Designing a minibinder against an Actinoplanes anti-sigma factor

The surface this binder covers is mostly helical, a patch of nonpolar side chains and exposed backbone bordered by charged residues. It belongs to an Actinoplanes anti-sigma regulatory factor (Ser/Thr protein kinase), and the 66-residue minibinder meets it with its first and third helices.

Target sequence: MKPPRSAPPPAHAVELRRWSLTSGDDLHAMRSELTGELSDRRLGDGELGERMTLAATELASNALRHGLPPVQVQLLRTPEDLIIAVSDGDVTGVPQSDGDGGLVAGGRGLLIVGAVADDLCWHADGTVKYVWASFLG

Starting binder: SLRKLKRLFIRALLKYIKNGGSVEEFRKELKEIIYNYGGVSSDEVKDLFNLFIKVFEELSKKAKNQ

Computed backbone of the complex, before any changes:
């Protein structure tokens, strides 16, 4: 299994939607809203919508469990792909050594996302950690 | 190509997660997909197979623990 490569989210990606999550209830709401957003834009038909919803759920769940809330989930678009990007609220905190960030080491959610996404990347710029997955459609 | 094989594995994964199949049924399905795809055994195909088995097991555990 390949580890996620390190790269920032594409600078030219356009944000279609954003969620700020603090709890499992927020996660369940986000899943329903993402499904609707993909359907309304005719992006979520069949396999693609199922892959993206599964990836978003796993990334967000992992961030809520191991990161610093609030967790940001973004639906992004480029001419080539759709992107689910998840970042935690580490804008004020310092990652703890063991179990910190939650999105990187040993995460079973990352295995799931890596399987269903076309690419899986991570990025950290001091105070913010992103994990993002791309779907070529 | 490996990308097409991966897409077939993803389709099987989503089907079995929805329908609640066993890991043994899923394993058999993946082996049939490999056979029908040309039966090519490579380290990359073996790694993909093992990855998807692990993924299925993790998703099945999450479903039981909710």
């Amino acid at each position: 299994m390949k580890p996620p490569r390190s790269a920032p989210p594409p600078a030219h990606a356009v944000e279609l939607r954003r969620w700020s999550l603090t709890s499992g209830d927020d996660l369940h709401a986000m899943r329903s809203e993402l499904t609707g957003e993909l359907s309304d834009r005719r992006l979520g038909d069949g396999e693609l919508g199922e892959r993206m919803t599964l990836a978003a759920t796993e990334l967000a769940s992992n961030a809520l469990r191991h990161g610093l809330p609030p967790v940001q989930v973004q639906l992004l678009r480029t001419p080539e792909d759709l992107i689910i990007a998840v970042s935690d609220g580490d804008v004020t905190g310092v990652p703890q050594s063991d179990g910190d960030g939650g999105l990187v080491a040993g995460g079973r959610g990352l295995l799931i996302v890596g399987a269903v996404a076309d690419d899986l990347c991570w990025h950290a710029d001091g105070t913010v950690k992103y994990v993002w997955a791309s779907f070529l459609g | 190509s490996l990308r097409k094989l991966k897409r077939l594995f993803i389709r099987a994964l989503l089907k079995y997660i929805k329908n609640g199949g066993s890991v043994e049924e899923f394993r058999k399905e993946l082996k049939e997909i490999i056979y029908n795809y040309g039966g090519v055994s490579s380290d990359e195909v073996k790694d993909l197979f093992n990855l998807f088995i692990k993924v299925f097991e993790e998703l099945s555990k999450k479903a039981k623990n909710q």

Each step applies several mutations to the current lead, the best design so far, and is compared with it. All structures and binding effects here are computed estimates that only experiments could confirm.

Step 1. What do R7Y, I10P, L13V and L51N do? Binder Arg7 forms a salt bridge with target Asp118. Ile10 packs against target Arg51 and Val116, Leu13 grazes Val116, and binder Leu51 rests on target Leu111 and Ala115.

Prediction: Binding is much weaker, with no reliable pose. Proline probably disrupts helix 1, while asparagine puts a polar group on a nonpolar patch.

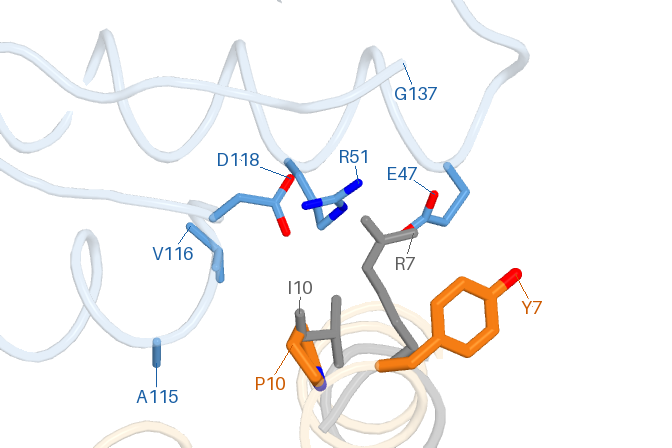
I10P and R7Y near target Arg51, Val116 and Asp118, with old side chains gray, new ones orange and target residues blue. In every panel, a dashed line is a polar contact in that particular model; some don't hold up in repeat predictions, and the text doesn't count them.

Step 2. How about R11Q, L51E and E58D? Binder Arg11 pairs with target Glu47, Leu51 covers target Leu111 and Ala115, and binder Glu58 bridges to target Arg108.

Prediction: The calculation strongly disfavors this set. Gln11 still hydrogen-bonds to Glu47, but Glu51 leaves Leu111 and Asp58 touches Arg108 without a salt bridge. Lost nonpolar packing and aspartate's shorter reach are plausible causes.

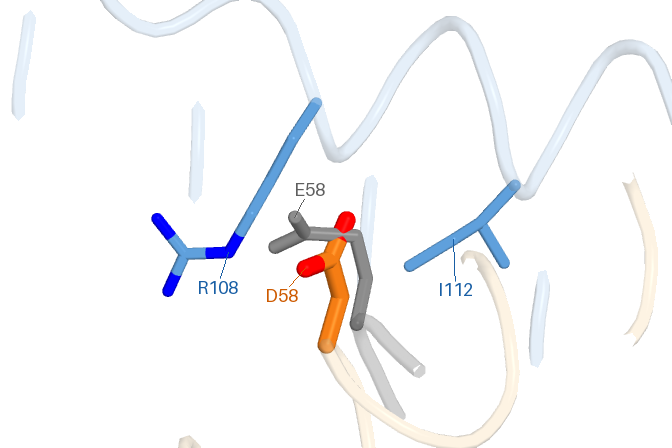
E58D beside target Arg108 and Ile112.

Step 3. What happens with R3H, K6N, R7M and I10N? Binder Lys6 hydrogen-bonds to the backbone of target Gly114, Ala115 and Ala117. Arg3 brushes target Asp118 and Leu136, Arg7 pairs with Asp118, and Ile10 lies on target Arg51 and Val116.

Prediction: This variant is expected to bind far worse and finds no convincing placement. Asparagine likely lacks both lysine's reach and isoleucine's nonpolar surface.

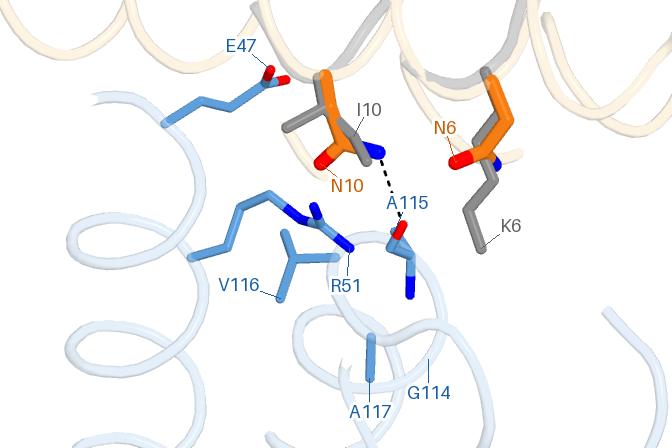
I10N and K6N near target Arg51 and Gly114 through Ala117.

Step 4. Where do L14I, V55N, E58D and L59M take the design? Binder Leu14 touches target Glu50. On helix 3, Val55 packs against target Leu111 and Ile112, Glu58 against Arg108, and Leu59 against Leu54 and Ile112.

Prediction: Together they are expected to hurt badly. The pose is uncertain, though polar Asn55 facing two nonpolar side chains is a reasonable suspect.

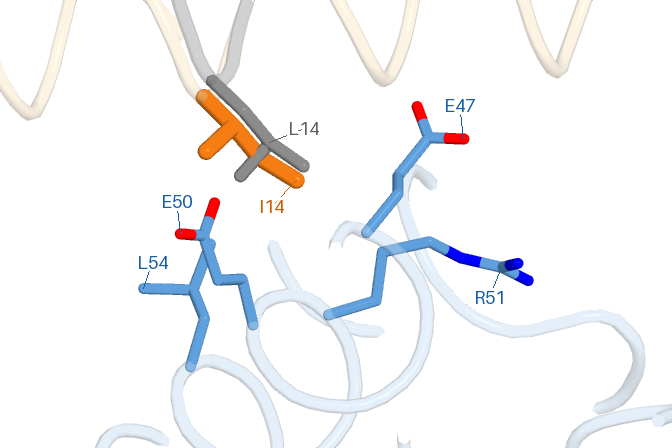
L14I with target Glu47, Glu50, Arg51 and Leu54.

Step 5. What about R7K, L51E, L59Y and K62A? Binder Arg7 and Lys62 form salt bridges with target Asp118 and Glu58, respectively. Leu51 covers target Leu111 and Ala115, and Leu59 covers target Leu54 and Ile112.

Prediction: Binding is weaker. Both salt bridges go, Glu51 shifts to target Met1, and Tyr59 trades Leu54 for Arg108. Binder Lys6 also loses its hold on Ala115, suggesting that the whole binder sits differently.

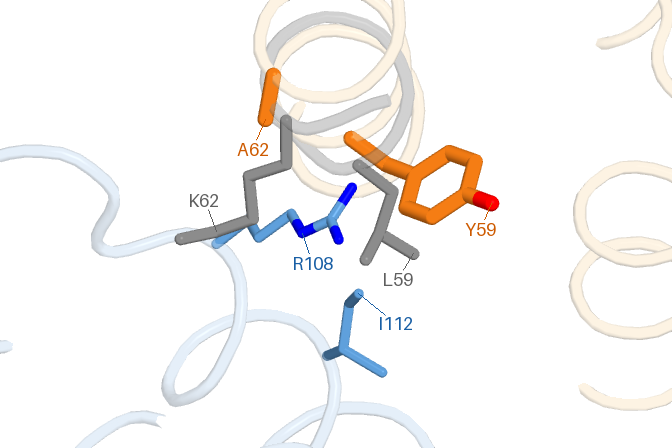
L59Y and K62A near target Arg108 and Ile112, with the old binder overlaid on the new pose.

Step 6. How do K6S, R7A and K18R fare? Binder Lys6 holds the target backbone around Ala115, Arg7 pairs with target Asp118, and Lys18 pairs with target Glu50.

Prediction: The variant is predicted to bind much worse. Arg18 preserves the Glu50 bridge, but Ser6 and Ala7 make no lasting contact, and binder Ile10 slips off Val116. Short side chains probably leave this end of helix 1 unanchored.

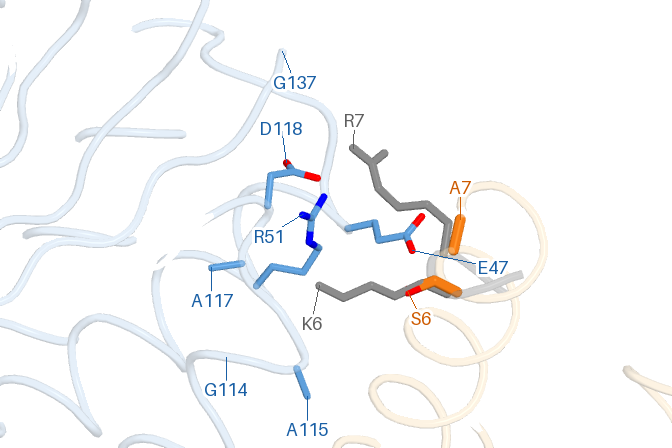
K6S and R7A near target Gly114, Ala115, Ala117 and Asp118.

Step 7. What comes of R7Q, R11A and K18Q? These binder positions form salt bridges with target Asp118, Glu47 and Glu50, in that order.

Prediction: The calculation disfavors the combination. Neither glutamine keeps a steady contact, and Ala11 only skims Glu47. Removing so much positive charge opposite acidic residues may be the cost, although no single bridge can be blamed.

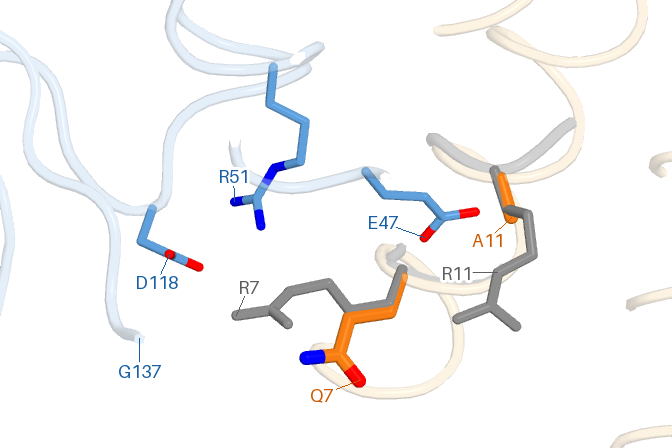
R7Q and R11A near target Glu47, Arg51 and Asp118.

Step 8. What is the effect of R3E, R7Y, V55F and E58D? Binder Arg3 and Arg7 lie by target Asp118, Val55 sits on target Leu111 and Ile112, and Glu58 pairs with target Arg108.

Prediction: Binding is far weaker, and the model cannot settle on a pose. Glu3 may repel Asp118, and phenylalanine may be too large for valine's place.

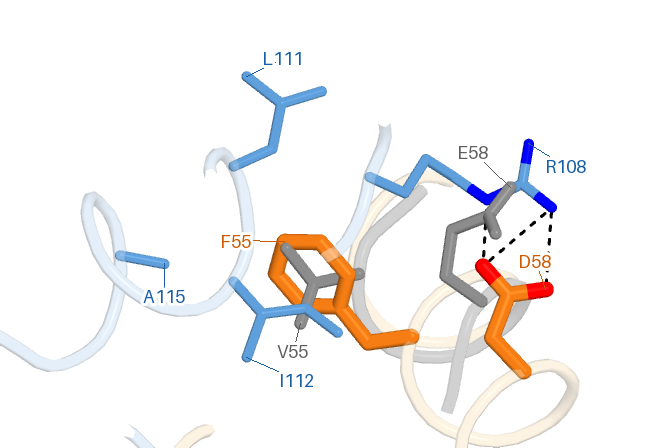
V55F and E58D near target Arg108, Leu111, Ile112 and Ala115.

Step 9. How does the binder respond to K6E, K18R and E58R? Its Lys6 donates hydrogen bonds to the target backbone, while its Lys18 and Glu58 pair with target Glu50 and Arg108.

Prediction: These mutations are strongly disfavored, leaving no trustworthy pose. The charge reversals offer a likely explanation, since glutamate cannot donate to backbone carbonyls and Arg58 would face another arginine.

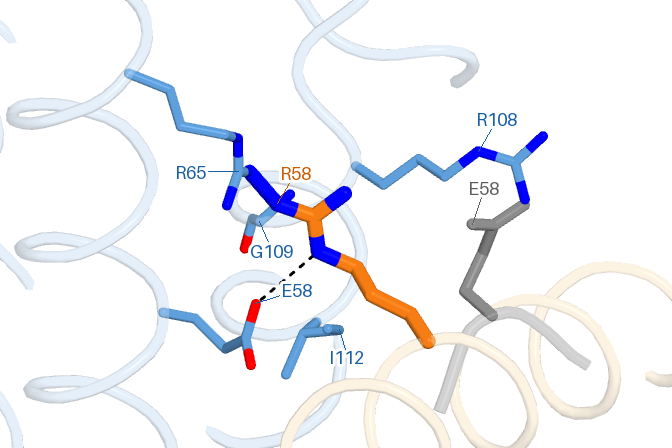
E58R near target Glu58, Arg65 and Arg108.

Step 10. What do K6Y, R7K, K18M and K62L bring? Binder Lys6 meets the target backbone around Ala115, and Arg7, Lys18 and Lys62 bridge to target Asp118, Glu50 and Glu58.

Prediction: Much weaker binding is expected, with no dependable placement. Replacing the three lysines with neutral residues probably strips polar anchors from both helices.

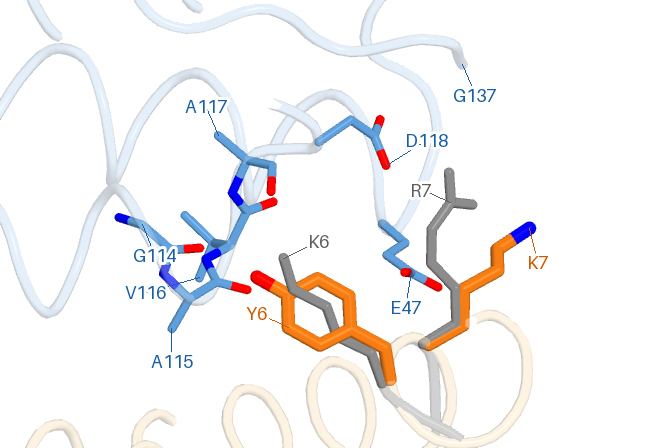
K6Y and R7K near target Gly114 through Asp118, with the variant overlaid on the earlier design's pose.

Step 11. What happens with R11A, L14F and K62R? Binder Arg11 pairs with target Glu47, Leu14 touches only target Glu50, and Lys62 pairs with target Glu58.

Prediction: Binding is stronger, and this design becomes the current lead. Phe14 spreads across target Glu47, Glu50, Arg51, Leu54 and Val116, where its ring can rest on the carbon stretches of even the charged side chains. Arg62 keeps the Glu58 bridge, while Ala11 gives up the one to Glu47. Broader packing plausibly outweighs that loss, though the mutations are not tested separately.

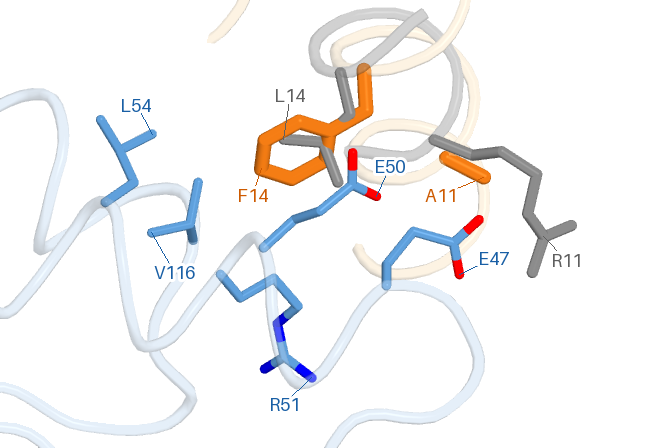
L14F and R11A with target Glu47, Glu50, Arg51, Leu54 and Val116.

Step 12. How about A11G, F52L and R62A? Binder Ala11 grazes target Glu47, Phe52 rests on target Ala115, and Arg62 bridges to target Glu58.

Prediction: This set is expected to hurt considerably. Leu52 and Ala62 lose touch with the target, binder Ile10 and Phe14 leave Val116, and Val55 leaves Leu111. Smaller side chains seem to loosen the fit, and glycine may also destabilize helix 1.

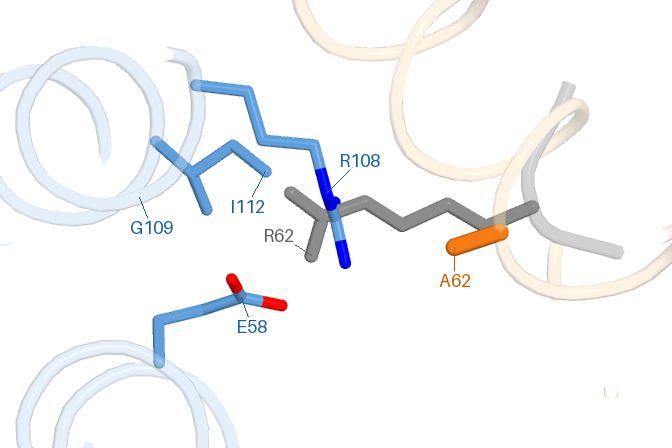
R62A near target Glu58, Arg108 and Ile112.

Step 13. Where do R7I, L51R and E58D leave things? Binder Arg7 now engages target Asp118 and the Leu136 backbone. Leu51 covers target Leu111 and Ala115, and Glu58 leans on target Arg108.

Prediction: The variant binds far worse in the calculation. Ile7 loses the polar contacts, although binder Arg3 takes over the Asp118 bridge, and Asp58 stays against Arg108. The new Arg51 abandons target Leu111 for Met1, again suggesting that charge suits this position poorly.

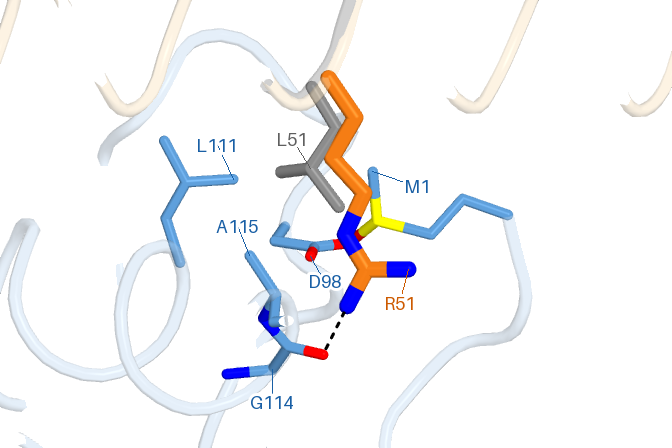
L51R near target Met1, Leu111 and Ala115.

Step 14. What comes of F14N, L51I and E58K? Binder Phe14 spans the patch around target Arg51 and Leu54, Leu51 packs against target Leu111 and Ala115, and Glu58 touches target Arg108.

Prediction: Binding is much weaker, without a credible pose. Asparagine presumably cannot replace the ring's surface, and Lys58 brings like charge toward Arg108.

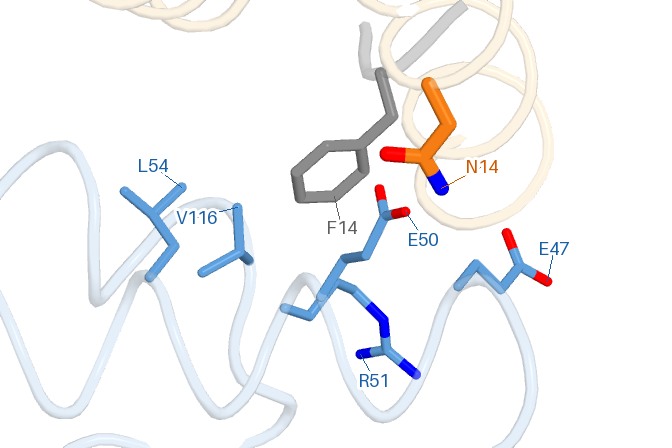
F14N with target Glu47, Glu50, Arg51, Leu54 and Val116.

Step 15. How do R3E, A11Y, F14V and E58D perform? Binder Arg3 and Ala11 lightly touch target Leu136 and Glu47, Phe14 covers the patch around target Arg51, and Glu58 meets target Arg108.

Prediction: The calculation heavily disfavors them and gives no firm placement. Valine is nonpolar but may be too small to fill the space at position 14.

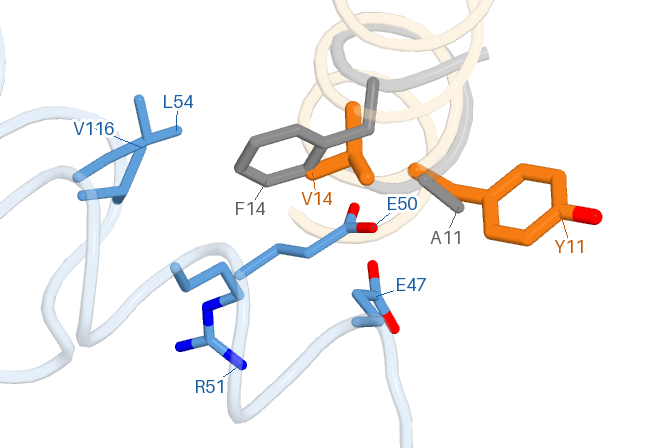
F14V and A11Y with target Glu47, Glu50, Arg51, Leu54 and Val116.

Step 16. What about R7I, L51S and F52Y? Binder Arg7 holds target Asp118 and Leu136. Leu51 and Phe52 both rest on target Ala115, with Leu51 also reaching Leu111.

Prediction: This design is expected to bind worse. Tyr52 keeps its packing and hydrogen-bonds to the Ala115 backbone, but binder Lys6 loses its own bond there. Ile7 makes no steady contact and Ser51 merely brushes target Met1, so lost packing at 51 may again contribute.

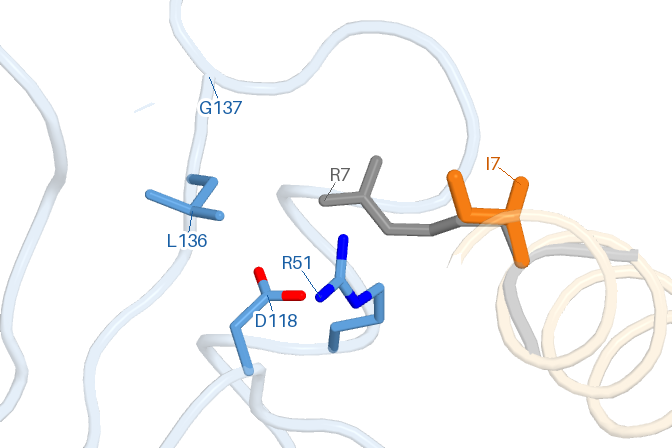
R7I near target Arg51, Asp118 and Leu136.

Step 17. What is the effect of K6H, A11Q and V55F? Binder Lys6 bonds to the target backbone, Ala11 skims target Glu47, and Val55 fits against target Leu111 and Ile112.

Prediction: Binding is far weaker, and the pose is unresolved. Histidine may not reach lysine's partners, and Phe55 may crowd the interface.

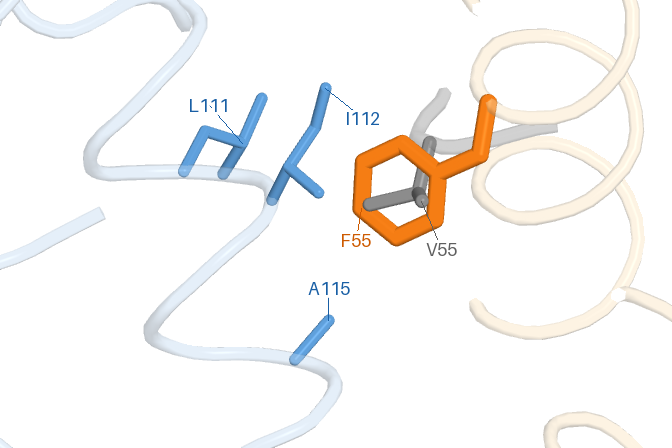
V55F with target Leu111, Ile112 and Ala115.

Step 18. What do R7N, I17V, V23T and K54I do? Binder Arg7 engages target Asp118 and Leu136 but lies near the like-charged target Arg51. Binder Lys54 touches target Leu111, while Ile17 and Val23 have no steady target contact.

Prediction: The set is favored and becomes the current lead. Asn7, Val17 and Thr23 make no lasting target contact, Ile54 only grazes Leu111, and Phe14 loses Val116. Binder Arg3 picks up the Asp118 bridge. Relief of repulsion from target Arg51 may help, but other variants lacking Arg7 are disfavored, including one with the same Arg3 bridge, so the contacts do not fully explain the gain.

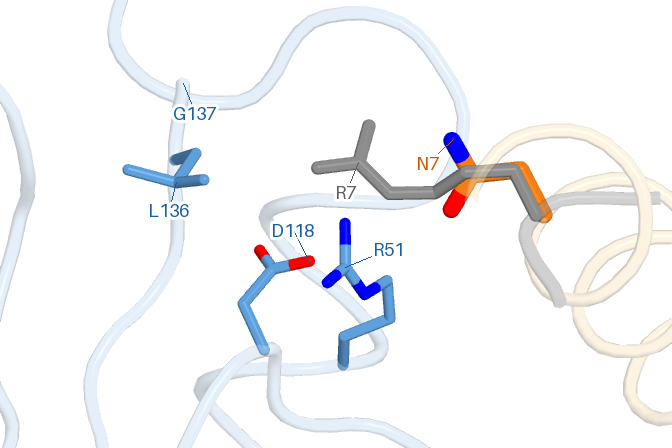
R7N near target Arg51, Asp118 and Leu136.

The best design overall comes from step 18 and carries R7N, R11A, L14F, I17V, V23T, K54I and K62R. It is predicted to bind much better than the start, with a confidently modelled interface.

Final binder: SLRKLKNLFIAALFKYVKNGGSTEEFRKELKEIIYNYGGVSSDEVKDLFNLFIIVFEELSKRAKNQ

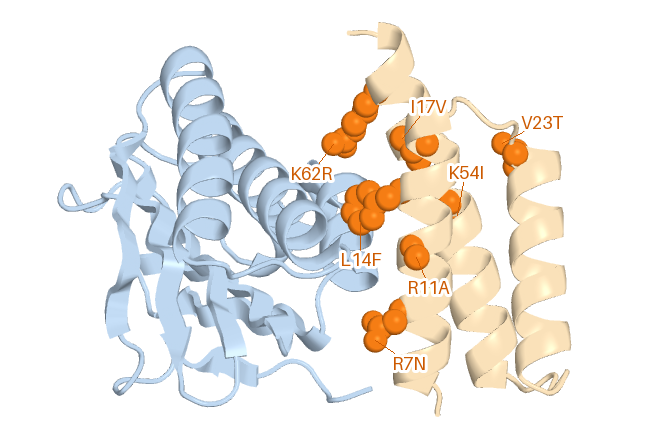
The final complex, with the target pale blue, the binder pale orange and side chains that differ from the start as orange spheres.

What does this target want from a binder? The predictions favor a nonpolar center, with binder Ile10 on target Arg51 and Val116 and a broad ring at 14 over target Glu47, Glu50, Arg51 and Leu54. On helix 3, they favor Leu51, Phe52, a compact Val55 and Leu59 against the surface formed by target Leu54, Leu111, Ile112 and Ala115.

Around that center, they favor Lys6 for the target backbone at Gly114, Ala115 and Ala117, positive side chains at 3, 18 and 62 for target Asp118, Glu50 and Glu58, and glutamate at 58 for target Arg108. The arginines at binder positions 7 and 11 can be given up in the right context.

The calculations disfavor designs that replace Lys6, put proline in helix 1, swap Phe14 for a small residue, make 10, 51 or 55 polar, enlarge 55, or shorten or reverse the charge at 58. Because every step changes several residues, these preferences are inferences from combinations.